User: The target is a Water stress and hypersensitive response domain-containing protein from Vulcanisaeta, possibly just one domain of it.

Target sequence: MSGLAFKAVGIRYDYLHAERLQLIPQQTPITFNVNLVIGPNALVRGDVVEIPFSLAASSNPSLVNISIRGALVIQGDAKQIEDIAKSINSGKPPQFVQVMIGQYVFFEVNLLLKELGIPPAMPITPQPQQRQGEGIMYA

Starting minibinder: GIRAYVDDDDDGFYLRVDYDDDDDDEPRSFELYLDFDDDDDSGETNMQFDMVPVPKSEENEELFFQFMIAFLRFVYGDDFDEEAVRRIVDYLFN

The predicted pose of the binder on its target:
């Protein structure tokens, strides 16, 4: 049942914040932890649903903060729109909504990082902990 | 070559892009796992992941581009402007 055809899909950003908390005086490795929240309340207007979201990204070490809020806007068949809104309002956003918001904000985070002079960031694979040397001696 | 793998279920979304350069010295792979943590008390859905800046290089630009193409293809099939994505990625890496 692949009938997910929409008239329009887009994003509206209501708040964008990007901040370098201090100068980075030397090459410092940084990792961003990103938390994306979808919902809780979708707004339906006829054949349009607006799905609020917010994102917070912070670095370790604490040198950079990014915050984004906005809404994913979908226009389509009124029944589809109503079903999407019901899923959002019950805390179960359809997966395509989650992935659509994800790709929009992934680009936007990187546009903001570029404004701060930070190279593009990519998701990291969970890495197995590297074993430290085993310097246990009996003597 | 470039290969993309997508797996989705009720609790998450997984995307992996494998990149094997002509050199074959270090095949590279980038993974994204979005784990959706339902919270019925608040009505919110949370996704968490980590990101790291990568050095600007033609190889990393191509990896970034291919990761985004796989992401968009999952969402839109073939209904997106691949050249526009290339321009944005080029902007990010230059």
């Amino acid at each position: 049942m692949s009938g997910l055809a929409f008239k329009a899909v887009g994003i509206r950003y209501d708040y964008l914040h990007a901040e370098r908390l201090q100068l980075i005086p030397q090459q410092t490795p940084i990792t961003f932890n990103v938390n994306l929240v979808i919902g809780p309340n979708a707004l339906v207007r006829g054949d349009v649903v607006e799905i609020p979201f917010s994102l917070a990204a912070s670095s370790n070490p604490s040198l950079v903060n990014i915050s984004i809020r906005g809404a994913l806007v979908i226009q389509g068949d009124a029944k589809q729109i109503e079903d999407i809104a019901k899923s959002i309002n019950s805390g179960k956003p359809p997966q395509f909504v989650q992935v659509m918001i994800g790709q929009y904000v992934f680009f936007e985070v990187n546009l903001l990082l570029k404004e701060l002079g930070i190279p593009p960031a990519m998701p990291i694979t969970p890495q197995p902990q590297q074993r430290q040397g085993e310097g246990i001696m009996y003597a | 070559g470039i290969r993309a793998y997508v797996d989705d279920d009720d609790d998450g979304f997984y995307l992996r892009v494998d990149y094997d350069d002509d050199d074959d010295d270090e095949p590279r792979s980038f993974e994204l796992y979005l784990d959706f943590d339902d919270d019925d008390d608040s009505g919110e859905t949370n996704m968490q992941f980590d990101m790291v800046p990568v050095p600007k290089s033609e190889e990393n630009e191509e990896l970034f581009f291919q990761f985004m193409i796989a992401f968009l293809r999952f969402v839109y099939g073939d209904d997106f402007d691949e050249e526009a994505v290339r321009r944005i990625v080029d902007y990010l890496f230059n």

Where does the binder sit?

Advisor: Its fourth strand pairs with the target strand running from F32 to I38 and also lies against target P120 to I124. Its two helices rest on the target's helical stretch from Q95 to K114. All structures and outcomes here are computed, not measured. Each design is compared with the reference, the best one so far, beginning with your starting sequence.

User: What does F49L do in the binder's fourth strand?

Advisor: Predicted binding stays about the same, so F49 remains. Leucine keeps the backbone hydrogen bond and packing with target V34 and adds contact with target P123. A smaller hydrophobic side chain seems to serve as well as the ring.

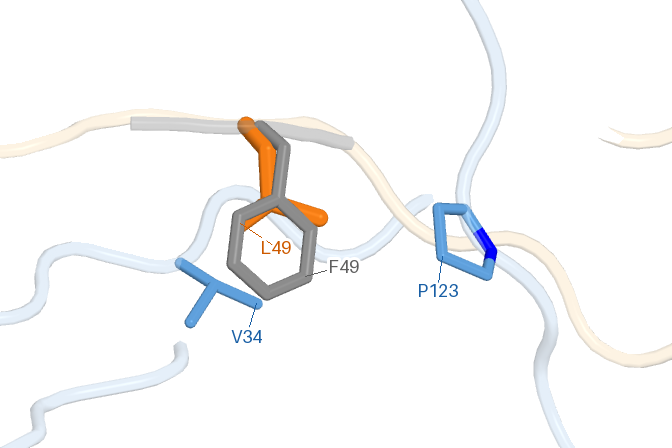
F49L beside target V34 and P123, with the old side chain gray, the new one orange and target residues blue. Here and below, any dashes link polar atoms that lie close in one sampled model; the discussion ignores those that don't recur across predictions.

User: And G43M, in the loop before that strand?

Advisor: It comes out level in the prediction and is not kept. Like glycine, methionine only grazes the target around P40 and G91. Elsewhere, binder D38 loses its salt bridge to target K92, with no evident net cost.

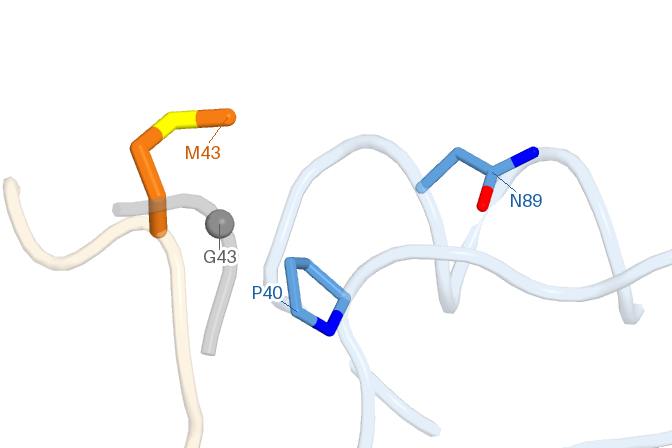
G43M near target P40 and N89.

User: What about F71W in the first helix?

Advisor: The modelled interface improves, and this design becomes the reference. Phenylalanine lies against target V99, G102 and Q103. Tryptophan keeps the latter two contacts, reaches target F106 and hydrogen-bonds to the backbone of V99. Its broader ring and NH donor, which phenylalanine lacks, probably explain the gain.

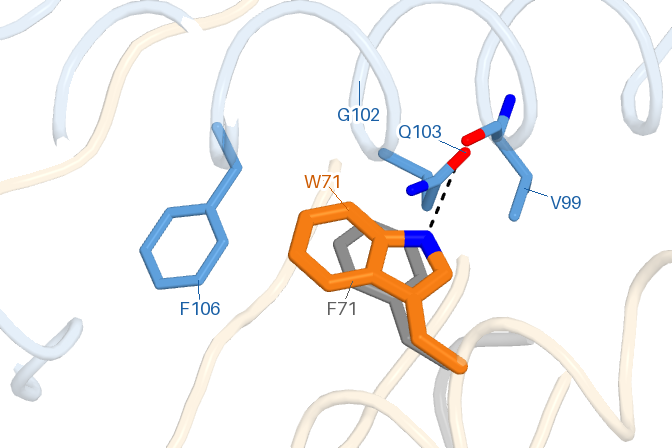
F71W with target V99, G102, Q103 and F106.

User: How do F30Y in the third strand and I88R in the second helix fare together?

Advisor: The pair is predicted to bind better, and both changes carry forward. Tyrosine touches target M122 and I124 as phenylalanine does, while arginine takes over isoleucine's contact with target F107. Both add polar groups while keeping the same partners, so the contacts do not explain the gain, and neither change can be credited alone.

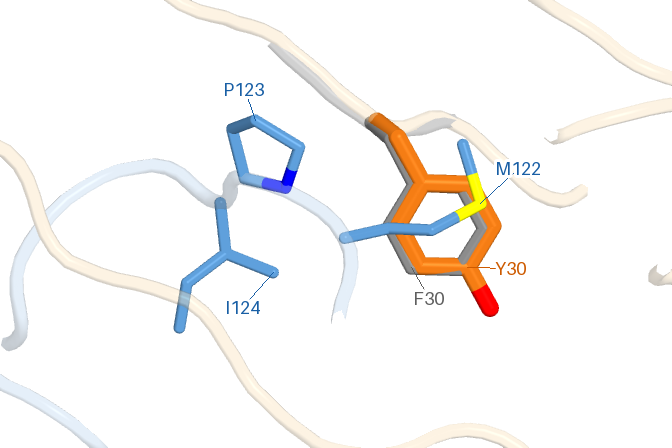
F30Y alongside target M122, P123 and I124.

User: What happens with F67E in the first helix plus V89Y in the second?

Advisor: There is a large predicted loss, and the reference stands. The variant cannot be placed reliably on the target, so its contacts are unknown. In the reference, binder F67 rests on target M122 and P123, while binder V89 hardly reaches target F107. A charge on that nonpolar patch is a plausible cause, but the bulky tyrosine may contribute.

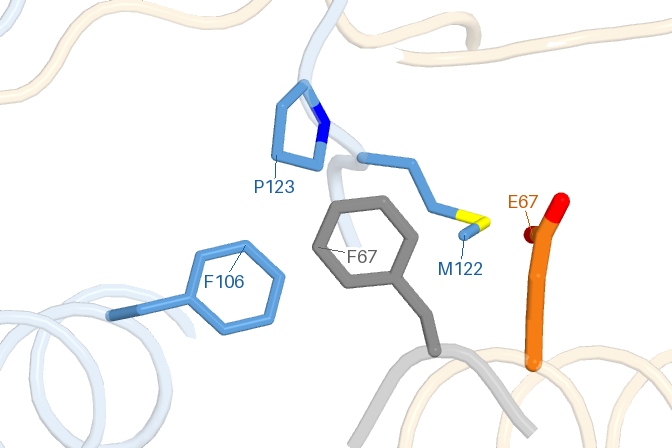
F67E laid onto the earlier design's pose, with target F106, M122 and P123.

User: And M47L in the fourth strand?

Advisor: It comes out ahead in the prediction and joins the reference. Leucine retains the backbone hydrogen bond to target L36 and packing with target L36 and Q98, although methionine's contact with target I38 goes. A less flexible side chain may settle here more easily, but the local contacts show no clear reason.

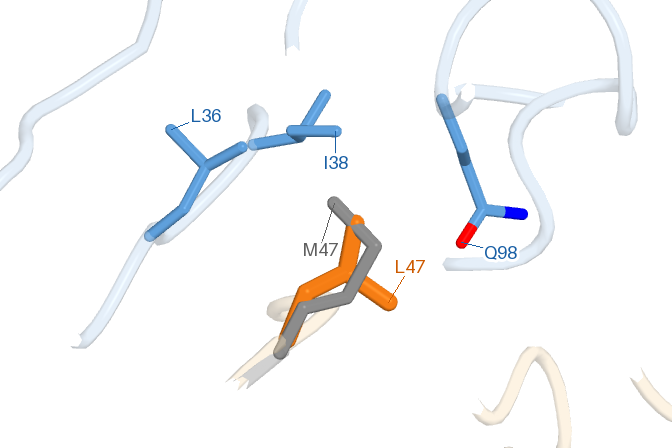
M47L among target L36, I38 and Q98.

User: What about E31A in the third strand with T45P in the fourth?

Advisor: The prediction hardly moves, and neither is adopted. Alanine keeps the backbone hydrogen bonds to target P123 and I124 but loses glutamate's contacts with target T125. Proline, which has no backbone NH, gives up threonine's hydrogen bond to target I38 and its packing against target P93. These outlying contacts may be dispensable, or offset by new packing elsewhere.

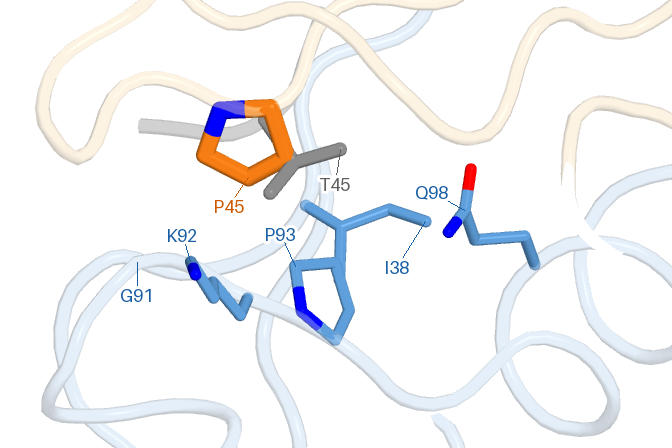
T45P with target I38, G91, K92, P93 and Q98.

User: How does F93R fare, at the end of the second helix?

Advisor: It is predicted to diminish binding sharply, so F93 stays. The ring sits against target P120, whereas arginine finds no stable partner. Binder P55 and K56 also lose contacts with target I136 and P119, respectively. Aromatic rings pack well on proline, and this pairing appears important.

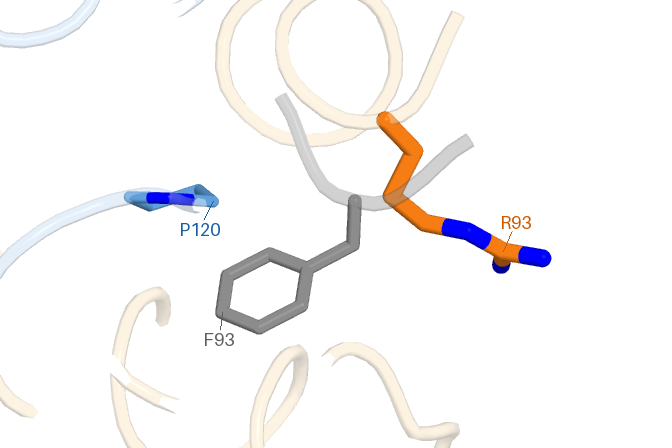
F93R next to target P120.

User: What does M51Y do in the fourth strand?

Advisor: The modelled interface deteriorates, and methionine is retained. Tyrosine preserves the backbone hydrogen bond to target F32 and packing with target V34, F106, V109 and M122, trading target A121 for P123. With so much preserved, the likely problem is fit: flexible methionine may suit this hydrophobic pocket better than a rigid ring with a hydroxyl.

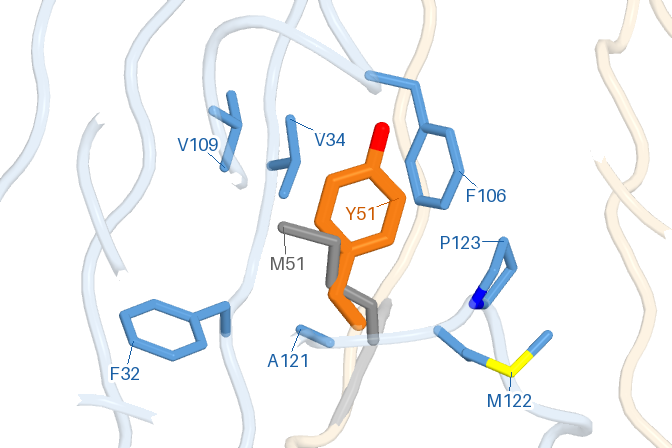
M51Y amid target F32, V34, F106, V109, A121, M122 and P123.

User: And K56L, in the loop after that strand?

Advisor: Predicted binding is essentially unchanged, so lysine remains. Leucine removes a positive charge close to target K114 and still touches target P119 and P120. The repulsion presumably costs little, perhaps because water screens it.

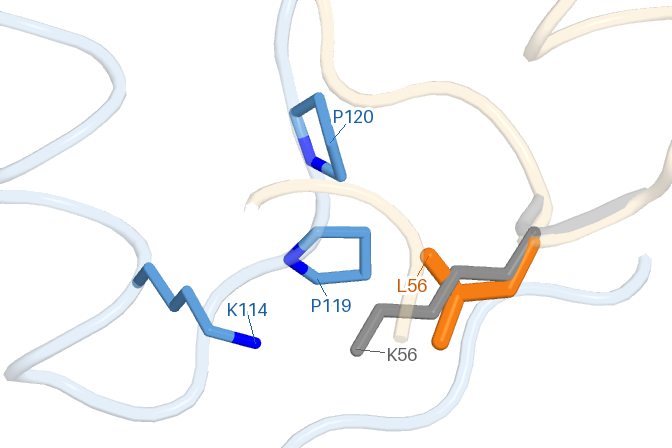
K56L near target K114, P119 and P120.

User: What comes of D8L in the first strand with P53T in the fourth?

Advisor: The design ties with the reference in the prediction and is set aside. Leucine packs against target Q95, which aspartate only brushes. Threonine gains hydrogen bonds to the backbone of target I30 but loses proline's packing with target F32 and I118. The gains and losses may cancel.

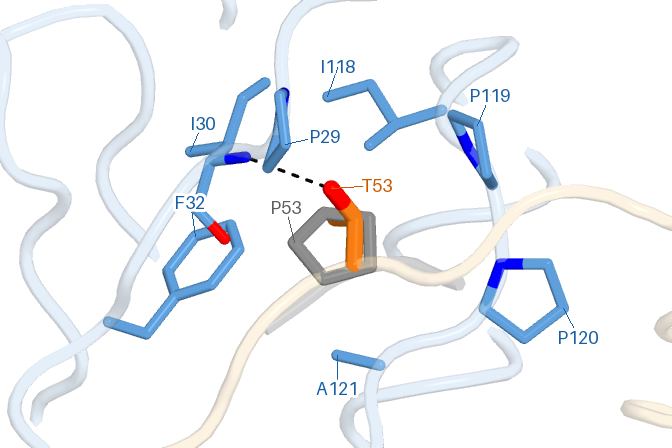
P53T with surrounding target residues, including I30, F32, I118 and P119.

User: How about F13I in the second strand?

Advisor: It is predicted to bind worse, and F13 stays. Isoleucine still touches target V99 and adds target Q95, but binder F36 loses contact with target V99, and binder M51 with target V109. The flat ring may support neighboring packing in a way the branched side chain cannot.

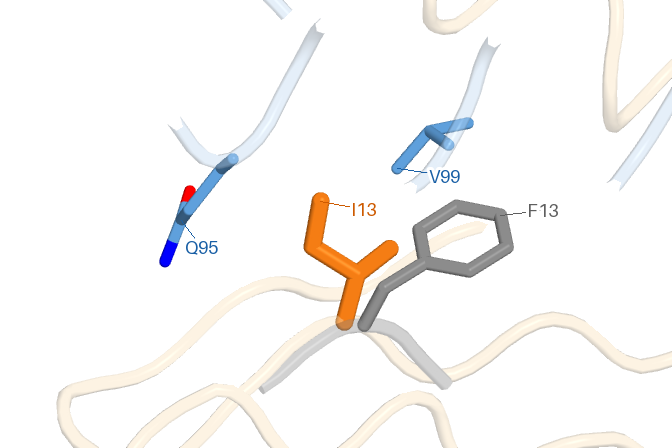
F13I beside target Q95 and V99.

User: What does D8L do alone?

Advisor: It brings neither a predicted gain nor a loss, and is not kept. Leucine makes contact with target M1 and Q95, where aspartate only skims Q95, while binder F74 loses contact with target V99. This suggests that the earlier pairing with P53T hides no large effect of either change.

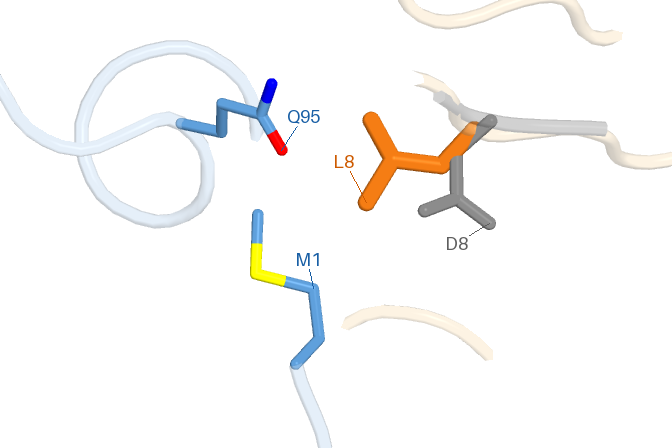
D8L with target M1 and Q95.

User: And V54I, just past the fourth strand?

Advisor: The modelled interface holds steady, so valine remains. Both residues form a backbone hydrogen bond with target P120 and lean on target M122. The extra carbon gives this position no new partner.

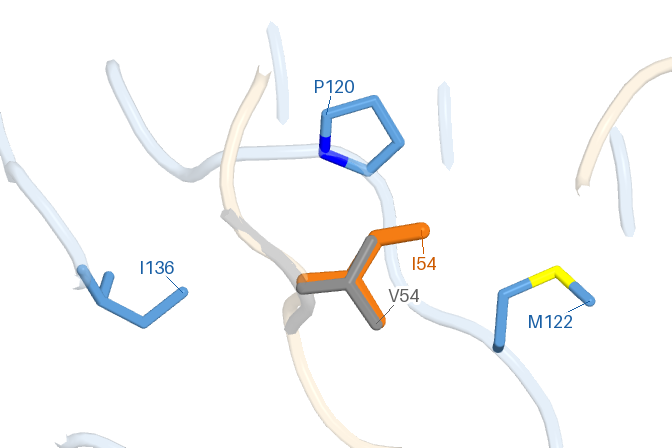
V54I near target P120, M122 and I136.

User: What about F13Y in the second strand with V52T in the fourth?

Advisor: This design comes out far behind in the prediction, and both changes are dropped. The ring at binder position 13 shifts from target V99 to Q95. Threonine keeps the backbone bond to target M122 and hydrogen-bonds to target T31, but loses valine's packing with target T31 and I124. Binder E31 also loses its hydrogen bonds to target P123, I124 and T125. Each change puts a hydroxyl into a packing contact, and either or both could be responsible.

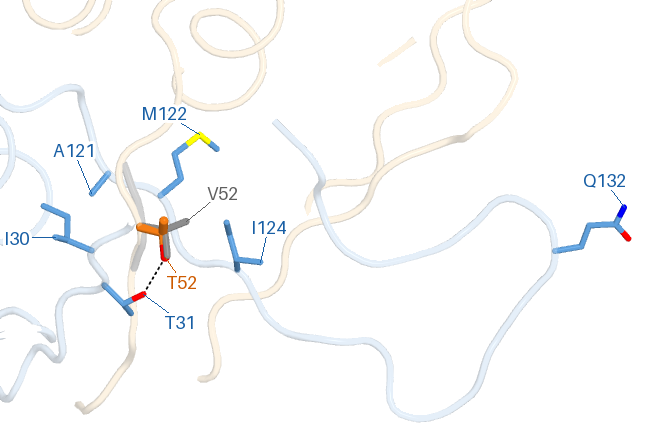
V52T among target I30, T31, A121, M122, I124 and Q132.

User: How does V89I fare in the second helix?

Advisor: It is predicted to bind about as well, leaving the reference unchanged. Isoleucine, like valine, scarcely meets target F107. Tolerance of this small change does not tell us whether the earlier tyrosine is harmless.

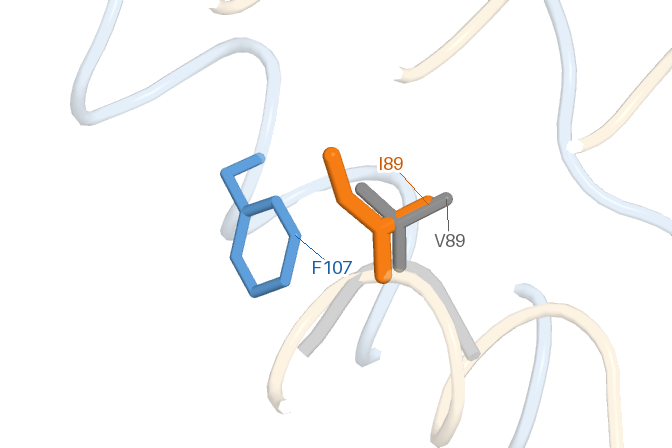
V89I beside target F107.

User: Which design is best overall?

Advisor: The one carrying F30Y, M47L, F71W and I88R, which is predicted to bind far better than the start and has a confidently modelled interface.

Its sequence: GIRAYVDDDDDGFYLRVDYDDDDDDEPRSYELYLDFDDDDDSGETNLQFDMVPVPKSEENEELFFQFMIAWLRFVYGDDFDEEAVRRRVDYLFN

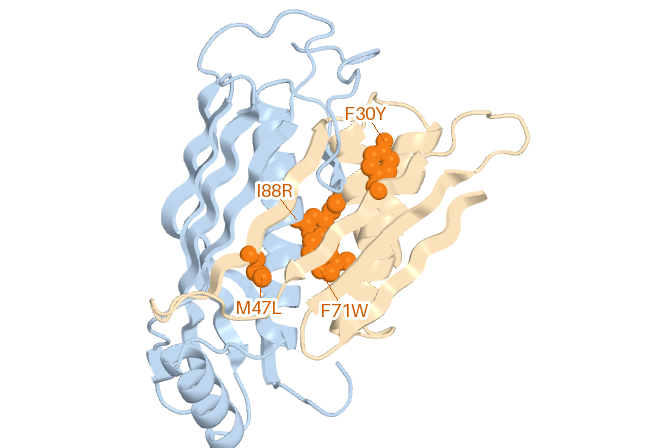
The final complex, with the target pale blue, the binder pale orange and the side chains of F30Y, M47L, F71W and I88R as orange spheres.

User: What does this target want from a binder?

Advisor: The predictions favor a strand that pairs its backbone with target F32 to I38, supported by well-fitted hydrophobic side chains. On that binder strand, they prefer leucine to methionine at 47, against target L36, and methionine to tyrosine at 51, against target V34, F106 and V109.

Around the strand, they favor aromatic binder residues: tryptophan at 71 to pack against and hydrogen-bond to the target helix, phenylalanine at 13 against target V99, and phenylalanine at 93 against target P120. Binder Y30 and R88 are supported only as a pair. Keeping binder F67 and V52 nonpolar also looks prudent, though that evidence likewise comes from paired changes.

Extra hydrophobic character at binder positions 8, 43, 54, 56 and 89 brings no predicted gain. The things to avoid appear to be charged replacements for the rings covering target P120 to P123, and hydroxyl groups within the hydrophobic packing.